Q: What chemical problem does this site on the MerR family transcriptional regulator from Desulfosporosinus pose?

A: It mixes tyrosines and aliphatic side chains with charged and polar groups. A binder has to cover the greasy parts without burying polar ones unpartnered.

Q: The target sequence is MKEQLLTVENVVTMLGITSRTLHYYEQINLIQPAMRTEGGHRLYDVAVVDKLKHILHLKEYLGASLQEIRFILEAEDALGQLRNLFWQETSKLEKTKILRESMVLLESQVKIIDDKIDALKMMREGFVKRMEKCKSYEQEMEIANIQSNEDKEH

The starting minibinder is MTREELEREMLRLLRELKREHPDFSDEFMAEIERRARKDLEEDPELFEEFLKEARKDPGFLADIMGR

This is the structural model for those sequences.
């Protein structure tokens, strides 16, 4: 089966990025083209496009820095390699070692996500405290209003 | 480049970006700066390579850091 191959222009149009961004990601080894034409022009396959979509998703939804993106992608690549080794391995002892190494990497990824969750929790708690303060003032105003009405009746 | 030199160049480019895009809010510009400072802190050599591209067009700061 032949895979669909895309030019730089196709990729940048499809993903809404600039060719500058695409070439920069290649410069810093986040991606590599699938192949080059006889004229030296880069071609990209579905796997590279999917990796680009993943990078853009991490930027948008995690607010991940470039270093965090590299760390996540490297861990995902290593986990993929460990998964392949696991299914090739016949020794139960060696399979156990592969699983333990995989769990160390997964724990590192969970920690990155937990740090982002903790930052959001801090923001949420800030708003909750402000809301509690507002409720306290509302209760003070309601008590003052009740006493003003009682004094007026008397 | 030293860390101080990289920071100075970054700030110069951020001012140029705001000048070229006066419609960018102060909050958006501050977010770009915050992300750039994090990248500078975490990997100055990678950040120096990034700045080489941003010098050609400060809009690249928004492309990478601003979303």
């Amino acid at each position: 089966m032949k895979e669909q191959l895309l030019t730089v222009e196709n990729v940048v149009t499809m993903l809404g990025i600039t060719s500058r961004t695409l070439h920069y990601y290649e410069q810093i080894n986040l991606i590599q083209p699938a192949m080059r034409t006889e004229g030296g022009h880069r071609l990209y396959d579905v796997a590279v496009v999917d990796k680009l979509k993943h990078i853009l998703h991490l930027k948008e939804y995690l607010g991940a820095s470039l270093q965090e993106i590299r760390f996540i992608l490297e861990a995902e690549d290593a986990l993929g390699q460990l998964r392949n080794l696991f299914w090739q391995e016949t020794s139960k002892l060696e399979k156990t070692k592969i699983l333990r190494e995989s769990m160390v990497l997964l724990e590192s990824q969970v920690k990155i996500i937990d740090d982002k969750i903790d930052a959001l929790k801090m923001m949420r708690e800030g708003f909750v405290k402000r809301m509690e303060k507002c409720k306290s003032y509302e209760q003070e105003m309601e008590i003052a209003n009740i006493q003003s009405n009682e004094d007026k009746e008397h | 480049m030293t860390r101080e030199e990289l920071e100075r160049e970054m700030l110069r480019l951020l001012r140029e970006l705001k000048r070229e895009h006066p419609d960018f809010s102060d909050e958006f510009m501050a977010e770009i700066e915050r992300r750039a400072r994090k990248d500078l802190e975490e990997d100055p050599e990678l950040f120096e390579e990034f700045l080489k591209e941003a010098r050609k067009d400060p809009g690249f700061l928004a492309d990478i850091m601003g979303r």

What kind of evidence do we have?

A: All structures and effects on binding here come from prediction, not laboratory measurement. The starting binder, our initial working design, has no reliably predicted position on the target.

Q: What does the binder replacement G59E do?

A: It is computed to be neutral. Helix 4 gains an acidic side chain, but the placement stays uncertain, and the working design keeps glycine.

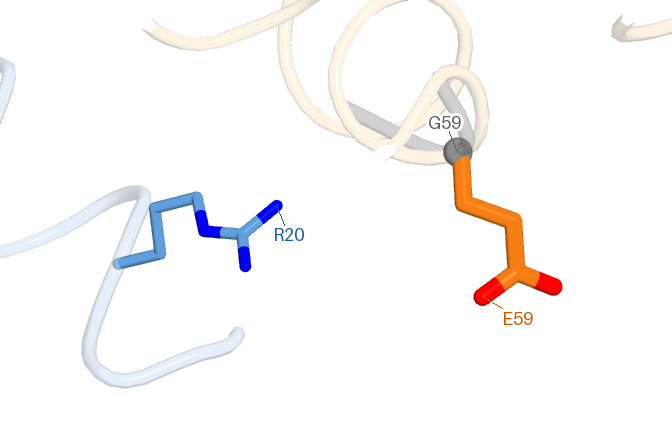
G59E is shown near target R20, with the old side chain gray, the new orange and target residues blue, as in all close-ups. These views use one predicted model apiece and draw its polar contacts as dashes; only those that persist from model to model count as bonds in the text.

Q: And K38H/F60D?

A: This mutant is computed to be unfavorable. Helix 2 loses a lysine and helix 4 trades an aromatic ring for an acid, with no dependable pose to explain the result.

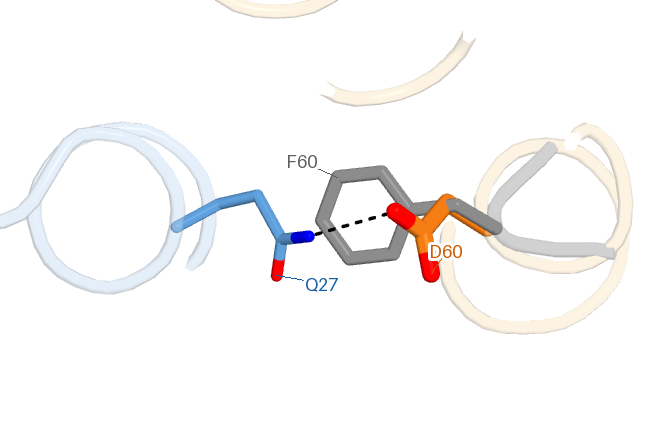
F60D is shown with target Q27, the old binder overlaid on the new pose.

Q: How does F50L fare?

A: The computed effect is negligible, so it is not kept. The new leucine in helix 3 does rest against target Y24, a reasonable partner for a nonpolar side chain.

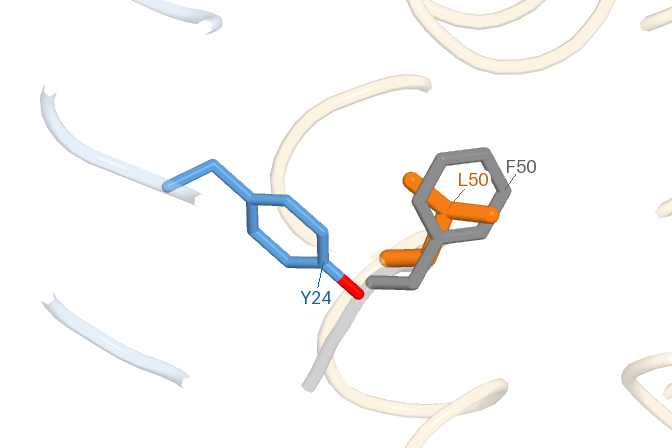
F50L is shown with target Y24.

Q: What about R35Y/D63Y?

A: The pair is computed to be unfavorable. Tyrosines replace charged residues in helices 2 and 4, and the binder still finds no definite placement.

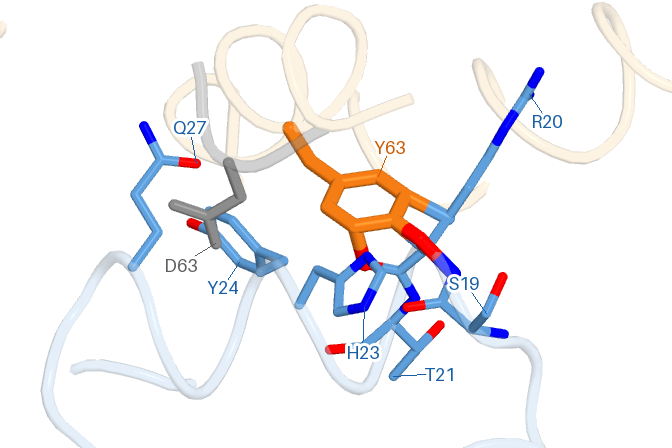
D63Y is shown with target R20, T21, Y24 and neighbors, the old binder overlaid on the new pose.

Q: And E42S/D43T?

A: This is computed to be unfavorable. Two acids, at the end of helix 2 and in the following loop, become small hydroxyl residues. The pose is too uncertain to say why that hurts.

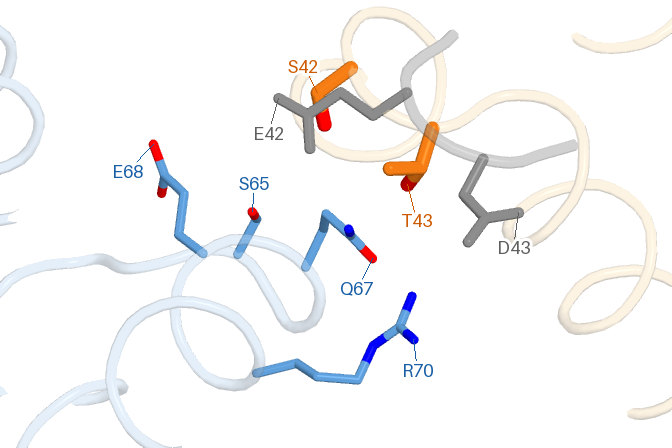
E42S/D43T is shown with target S65, Q67, E68 and R70.

Q: What comes of M29I?

A: It is computed to make little difference and is set aside. The helix 2 isoleucine makes no consistent contact with the target.

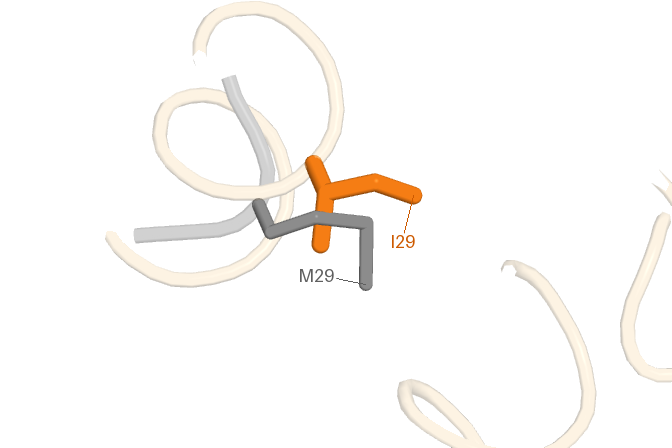
M29I is shown with no target residue close enough to draw.

Q: How about D57E/F60R?

A: These replacements are computed to be unfavorable. They lengthen the acid in the loop before helix 4 and put a positive charge at binder position 60, leaving the placement unresolved.

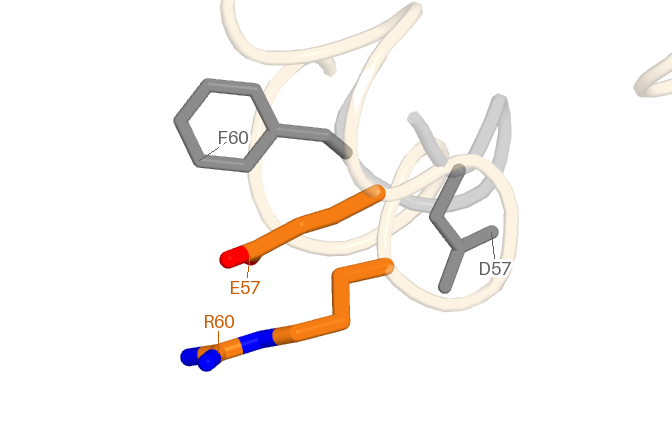
D57E/F60R is shown with the old binder overlaid on the new pose and no target residue nearby.

Q: And K38T/L46E?

A: The computed outcome is neutral, and neither is adopted. Helix 2 loses a charge and helix 3 gains one, but without a credible pose this says little about either position.

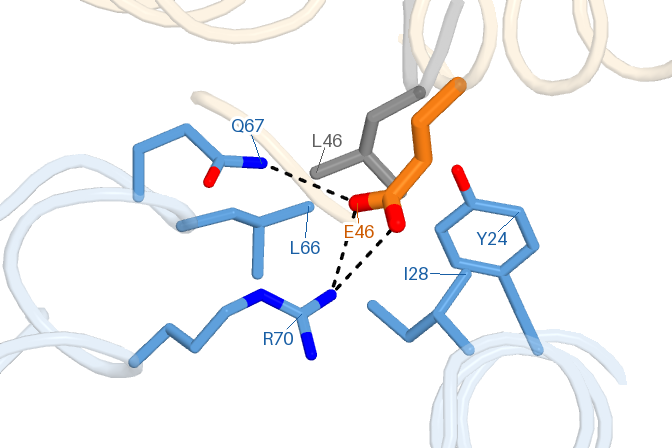
L46E is shown with target Y24, I28, L66, Q67 and R70.

Q: What does F50H/E53R do?

A: It is computed to be unfavorable. Helix 3 gets a more polar ring and a reversed charge, with no trustworthy contacts to interpret.

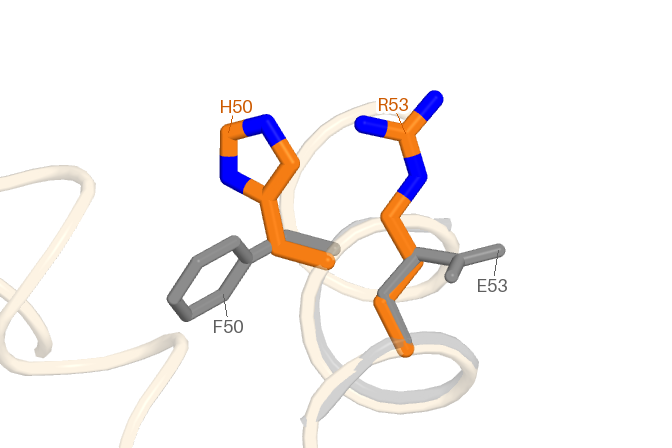
F50H/E53R is shown with the old binder overlaid on the new pose and no target residue nearby.

Q: And D57N/F60Q?

A: Installing these two amides is computed to be unfavorable. The pose remains undefined, and the working design is still the starting sequence.

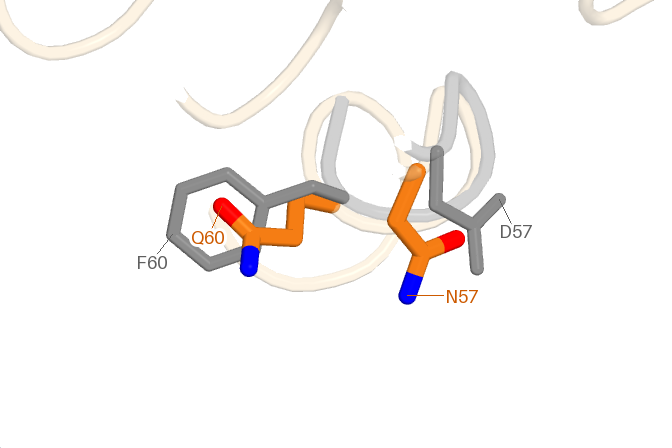
D57N/F60Q is shown with the old binder overlaid on the new pose and no target residue nearby.

Q: What happens with E49D/F60L?

A: This mutant is computed to be strongly favorable and becomes the working design. The binder now settles, with L60 against target R20 and Y24, while D49 in helix 3 has no regular partner. Leucine may fit the arginine's hydrocarbon stretch and the tyrosine ring better than phenylalanine or the polar residues tried there. Neither replacement is tested alone, however, so the credit is shared.

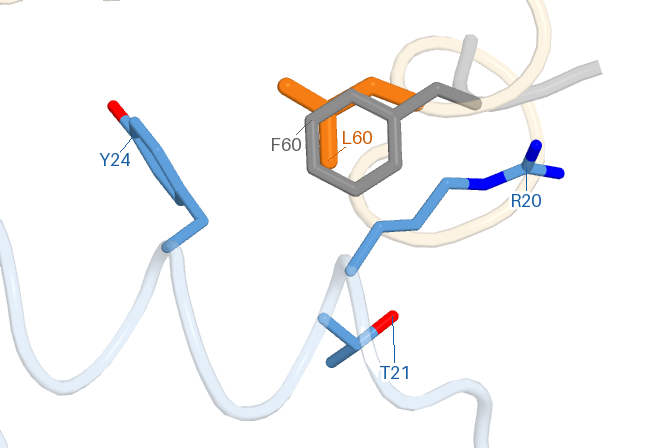
F60L is shown with target R20, T21 and Y24.

Q: And D49S on top of that?

A: It is computed to be favorable and is carried forward. Neither aspartate nor serine holds a lasting target contact here, so contacts do not explain the gain.

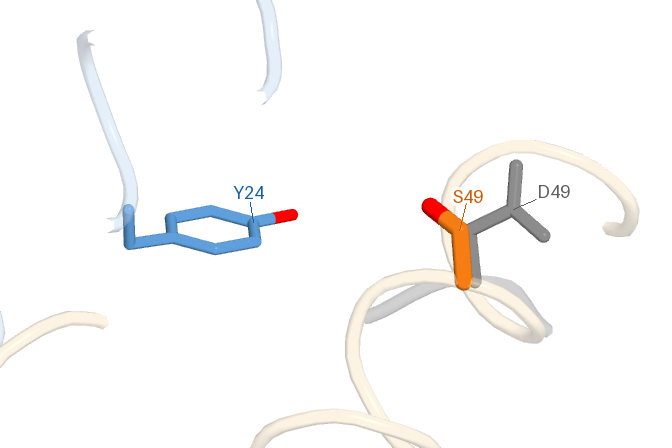
D49S is shown with target Y24.

Q: What about K38R/F50L?

A: Together they are computed to be favorable, and both join the working design. Binder K38 forms a salt bridge with target E68; R38 instead hydrogen-bonds to the backbone of target G63. Both lie against target S65 and near the like charge of target K116. Binder L50 meets target Y24, as phenylalanine does.

Elsewhere, binder L46 reaches target I28, and binder S49 and D63 hydrogen-bond to target Y24 and T21, respectively. Binder D39 stops packing against target L66, and binder I64 leaves target T21. The interface seems to adjust as a whole, and the earlier neutral F50L, on a different background, cannot apportion the credit.

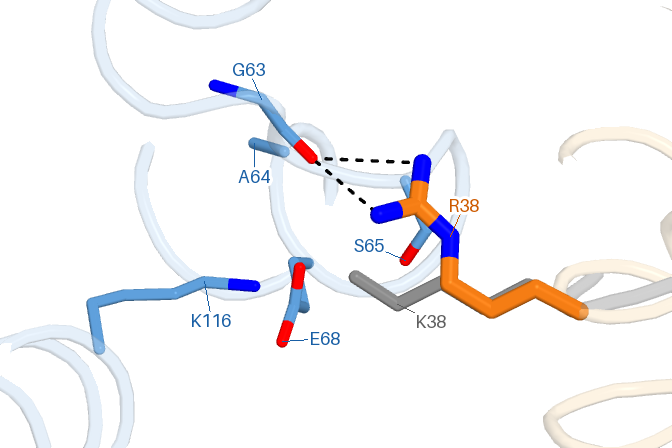
K38R is shown with target G63, A64, S65, E68 and K116.

Q: How does R38E/G59A fare?

A: It is computed to be unfavorable. Binder E38 loses the arginine's contacts with target G63 and S65; a carboxylate cannot donate a hydrogen bond to backbone oxygen. Binder A59 only grazes target R20, to which the glycine backbone hydrogen-bonds. Binder D39 and L46 also slip off target S65 and R70, respectively. Either replacement could be responsible.

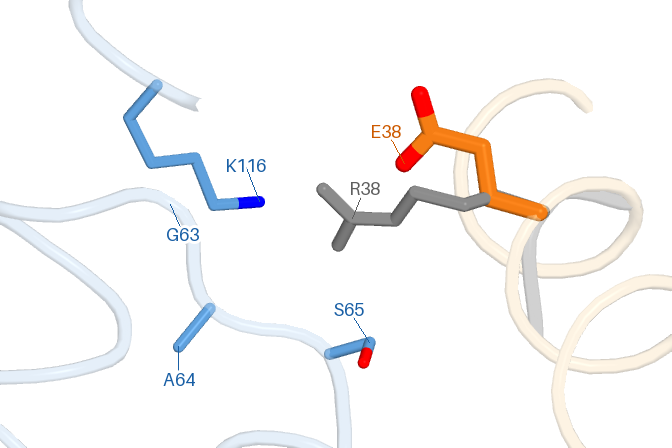
R38E is shown with target G63, A64, S65 and K116.

Q: And E53K/I64K?

A: The pair is computed to be strongly unfavorable, and the binder loses its defined pose. In the working design, E53 lies against target Y24 and hydrogen-bonds to target Q27. I64, in helix 4, nestles among target Y24, Y25 and L66 and bonds through its backbone to target K59. Burying a lysine there is plausibly costly, though the charge reversal at 53 may also matter.

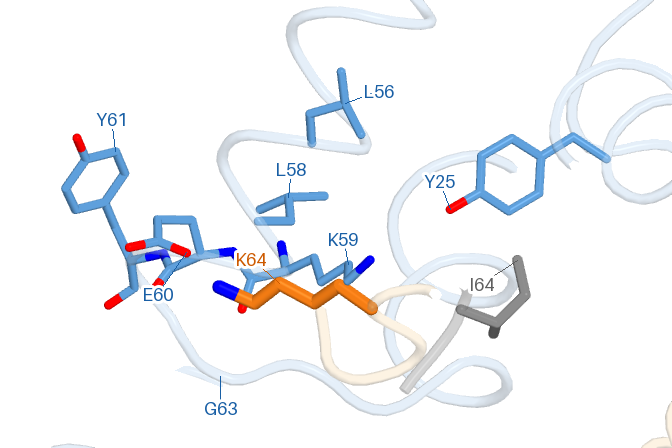
I64K is shown with target Y25, K59, E60 and neighbors, the mutant overlaid on the earlier pose.

Q: What does L46F/R67M do?

A: It is computed to be strongly unfavorable. Binder F46 touches the same target residues as leucine: I28, L66, Q67 and R70. The binder's terminal residue shifts from brushing target E60 to lying on target K59. Binder D43 gains a hydrogen bond to target Q67, but binder D39 loses its hold on target S65 and L66, and binder S49 its bond to target Y24. The bigger ring may push its neighbors out of place, although R67M could contribute.

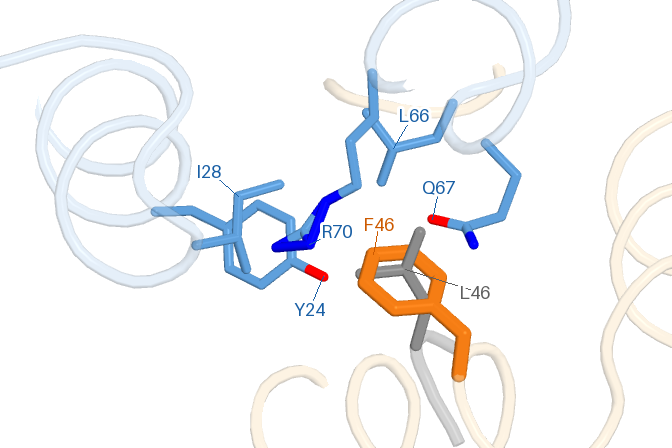
L46F is shown with target Y24, I28, L66, Q67 and R70.

Q: And D39P?

A: This single replacement is computed to be strongly unfavorable. The helix 2 aspartate sits against target S65 and hydrogen-bonds to the backbone of target L66; proline does neither. Binder R38 abandons target G63 and S65 for a salt bridge with target E68, and binder E42 loses its bond to target S65. Proline probably both removes an anchor and distorts the helix.

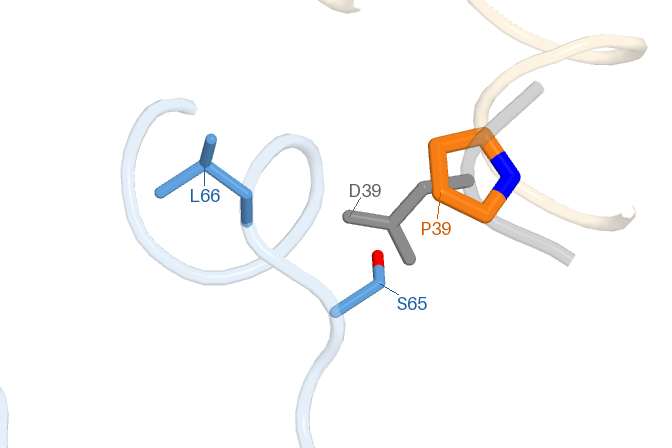
D39P is shown with target S65 and L66.

Q: What about E42S/L46V?

A: The combination is computed to be strongly unfavorable. Binder S42 hydrogen-bonds to target Q67 in place of glutamate's bond to target S65, and escapes the like charge of target E68. Binder V46 retains only target L66 among leucine's partners, and binder D39 loses its bond to that residue's backbone. Valine may be too short to fill the space, but its effect is not separated from serine's.

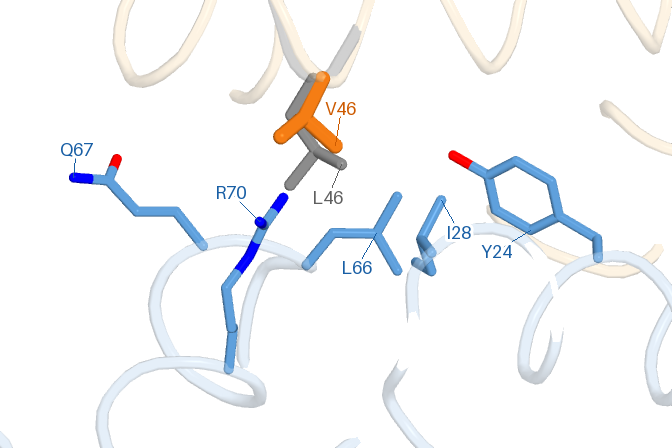
L46V is shown with target Y24, I28, L66, Q67 and R70.

Q: And R3I/D43N?

A: This is computed to be neutral and is not retained. Binder position 3, in helix 1, has no persistent target contact either way. Binder N43 stays against target Q67 and hydrogen-bonds to it, perhaps offsetting the lost salt bridge with target R70.

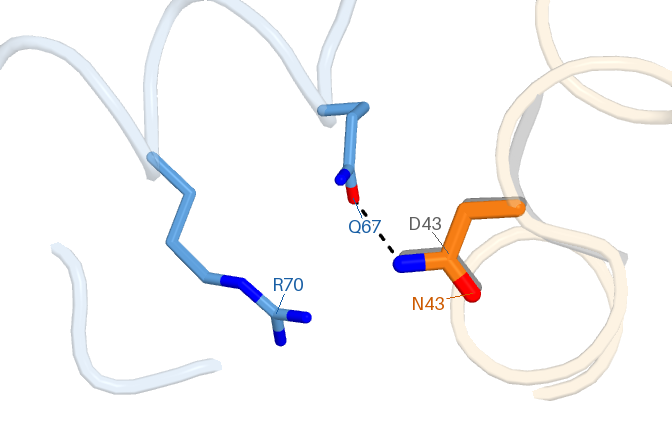
D43N is shown with target Q67 and R70.

Q: Which design is best overall?

A: The one carrying K38R/E49S/F50L/F60L, which is computed to be far more favorable than the start and has a confidently predicted interface.

Its sequence is MTREELEREMLRLLRELKREHPDFSDEFMAEIERRARRDLEEDPELFESLLKEARKDPGLLADIMGR

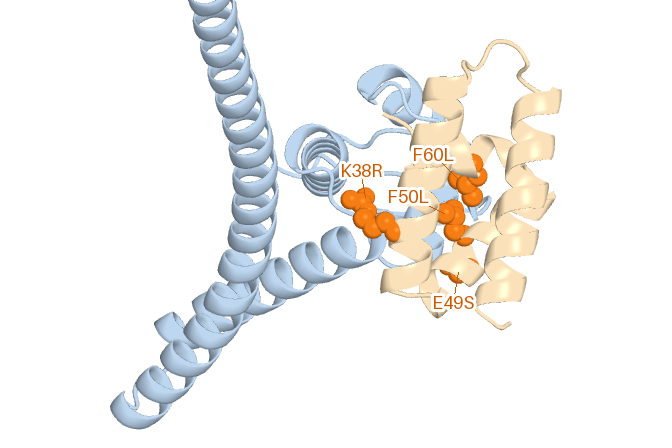
The final complex is shown with the target pale blue, the binder pale orange and side chains differing from the start as orange spheres.

Q: So what does this target want from a binder?

A: The predictions favor a nonpolar center of medium-sized aliphatic residues: binder L46 against target I28 and L66, binder L50 and L60 around target Y24, and binder I64 among target Y24, Y25 and L66.

Around it they favor well-matched polar groups. Binder R38, D39 and E42 grip the target stretch from G63 to L66. Binder S49 and E53 hydrogen-bond to target Y24 and Q27, respectively, while the binder acids D57 and D63 and the G59 backbone engage target R20. Binder position 43 appears to accept an acid or an amide.

They argue most directly against proline at binder position 39. On the weaker evidence of paired replacements, they also disfavor a larger or smaller residue at 46, polar or charged residues at 60, lysine at 53 or 64, and an acid at 38.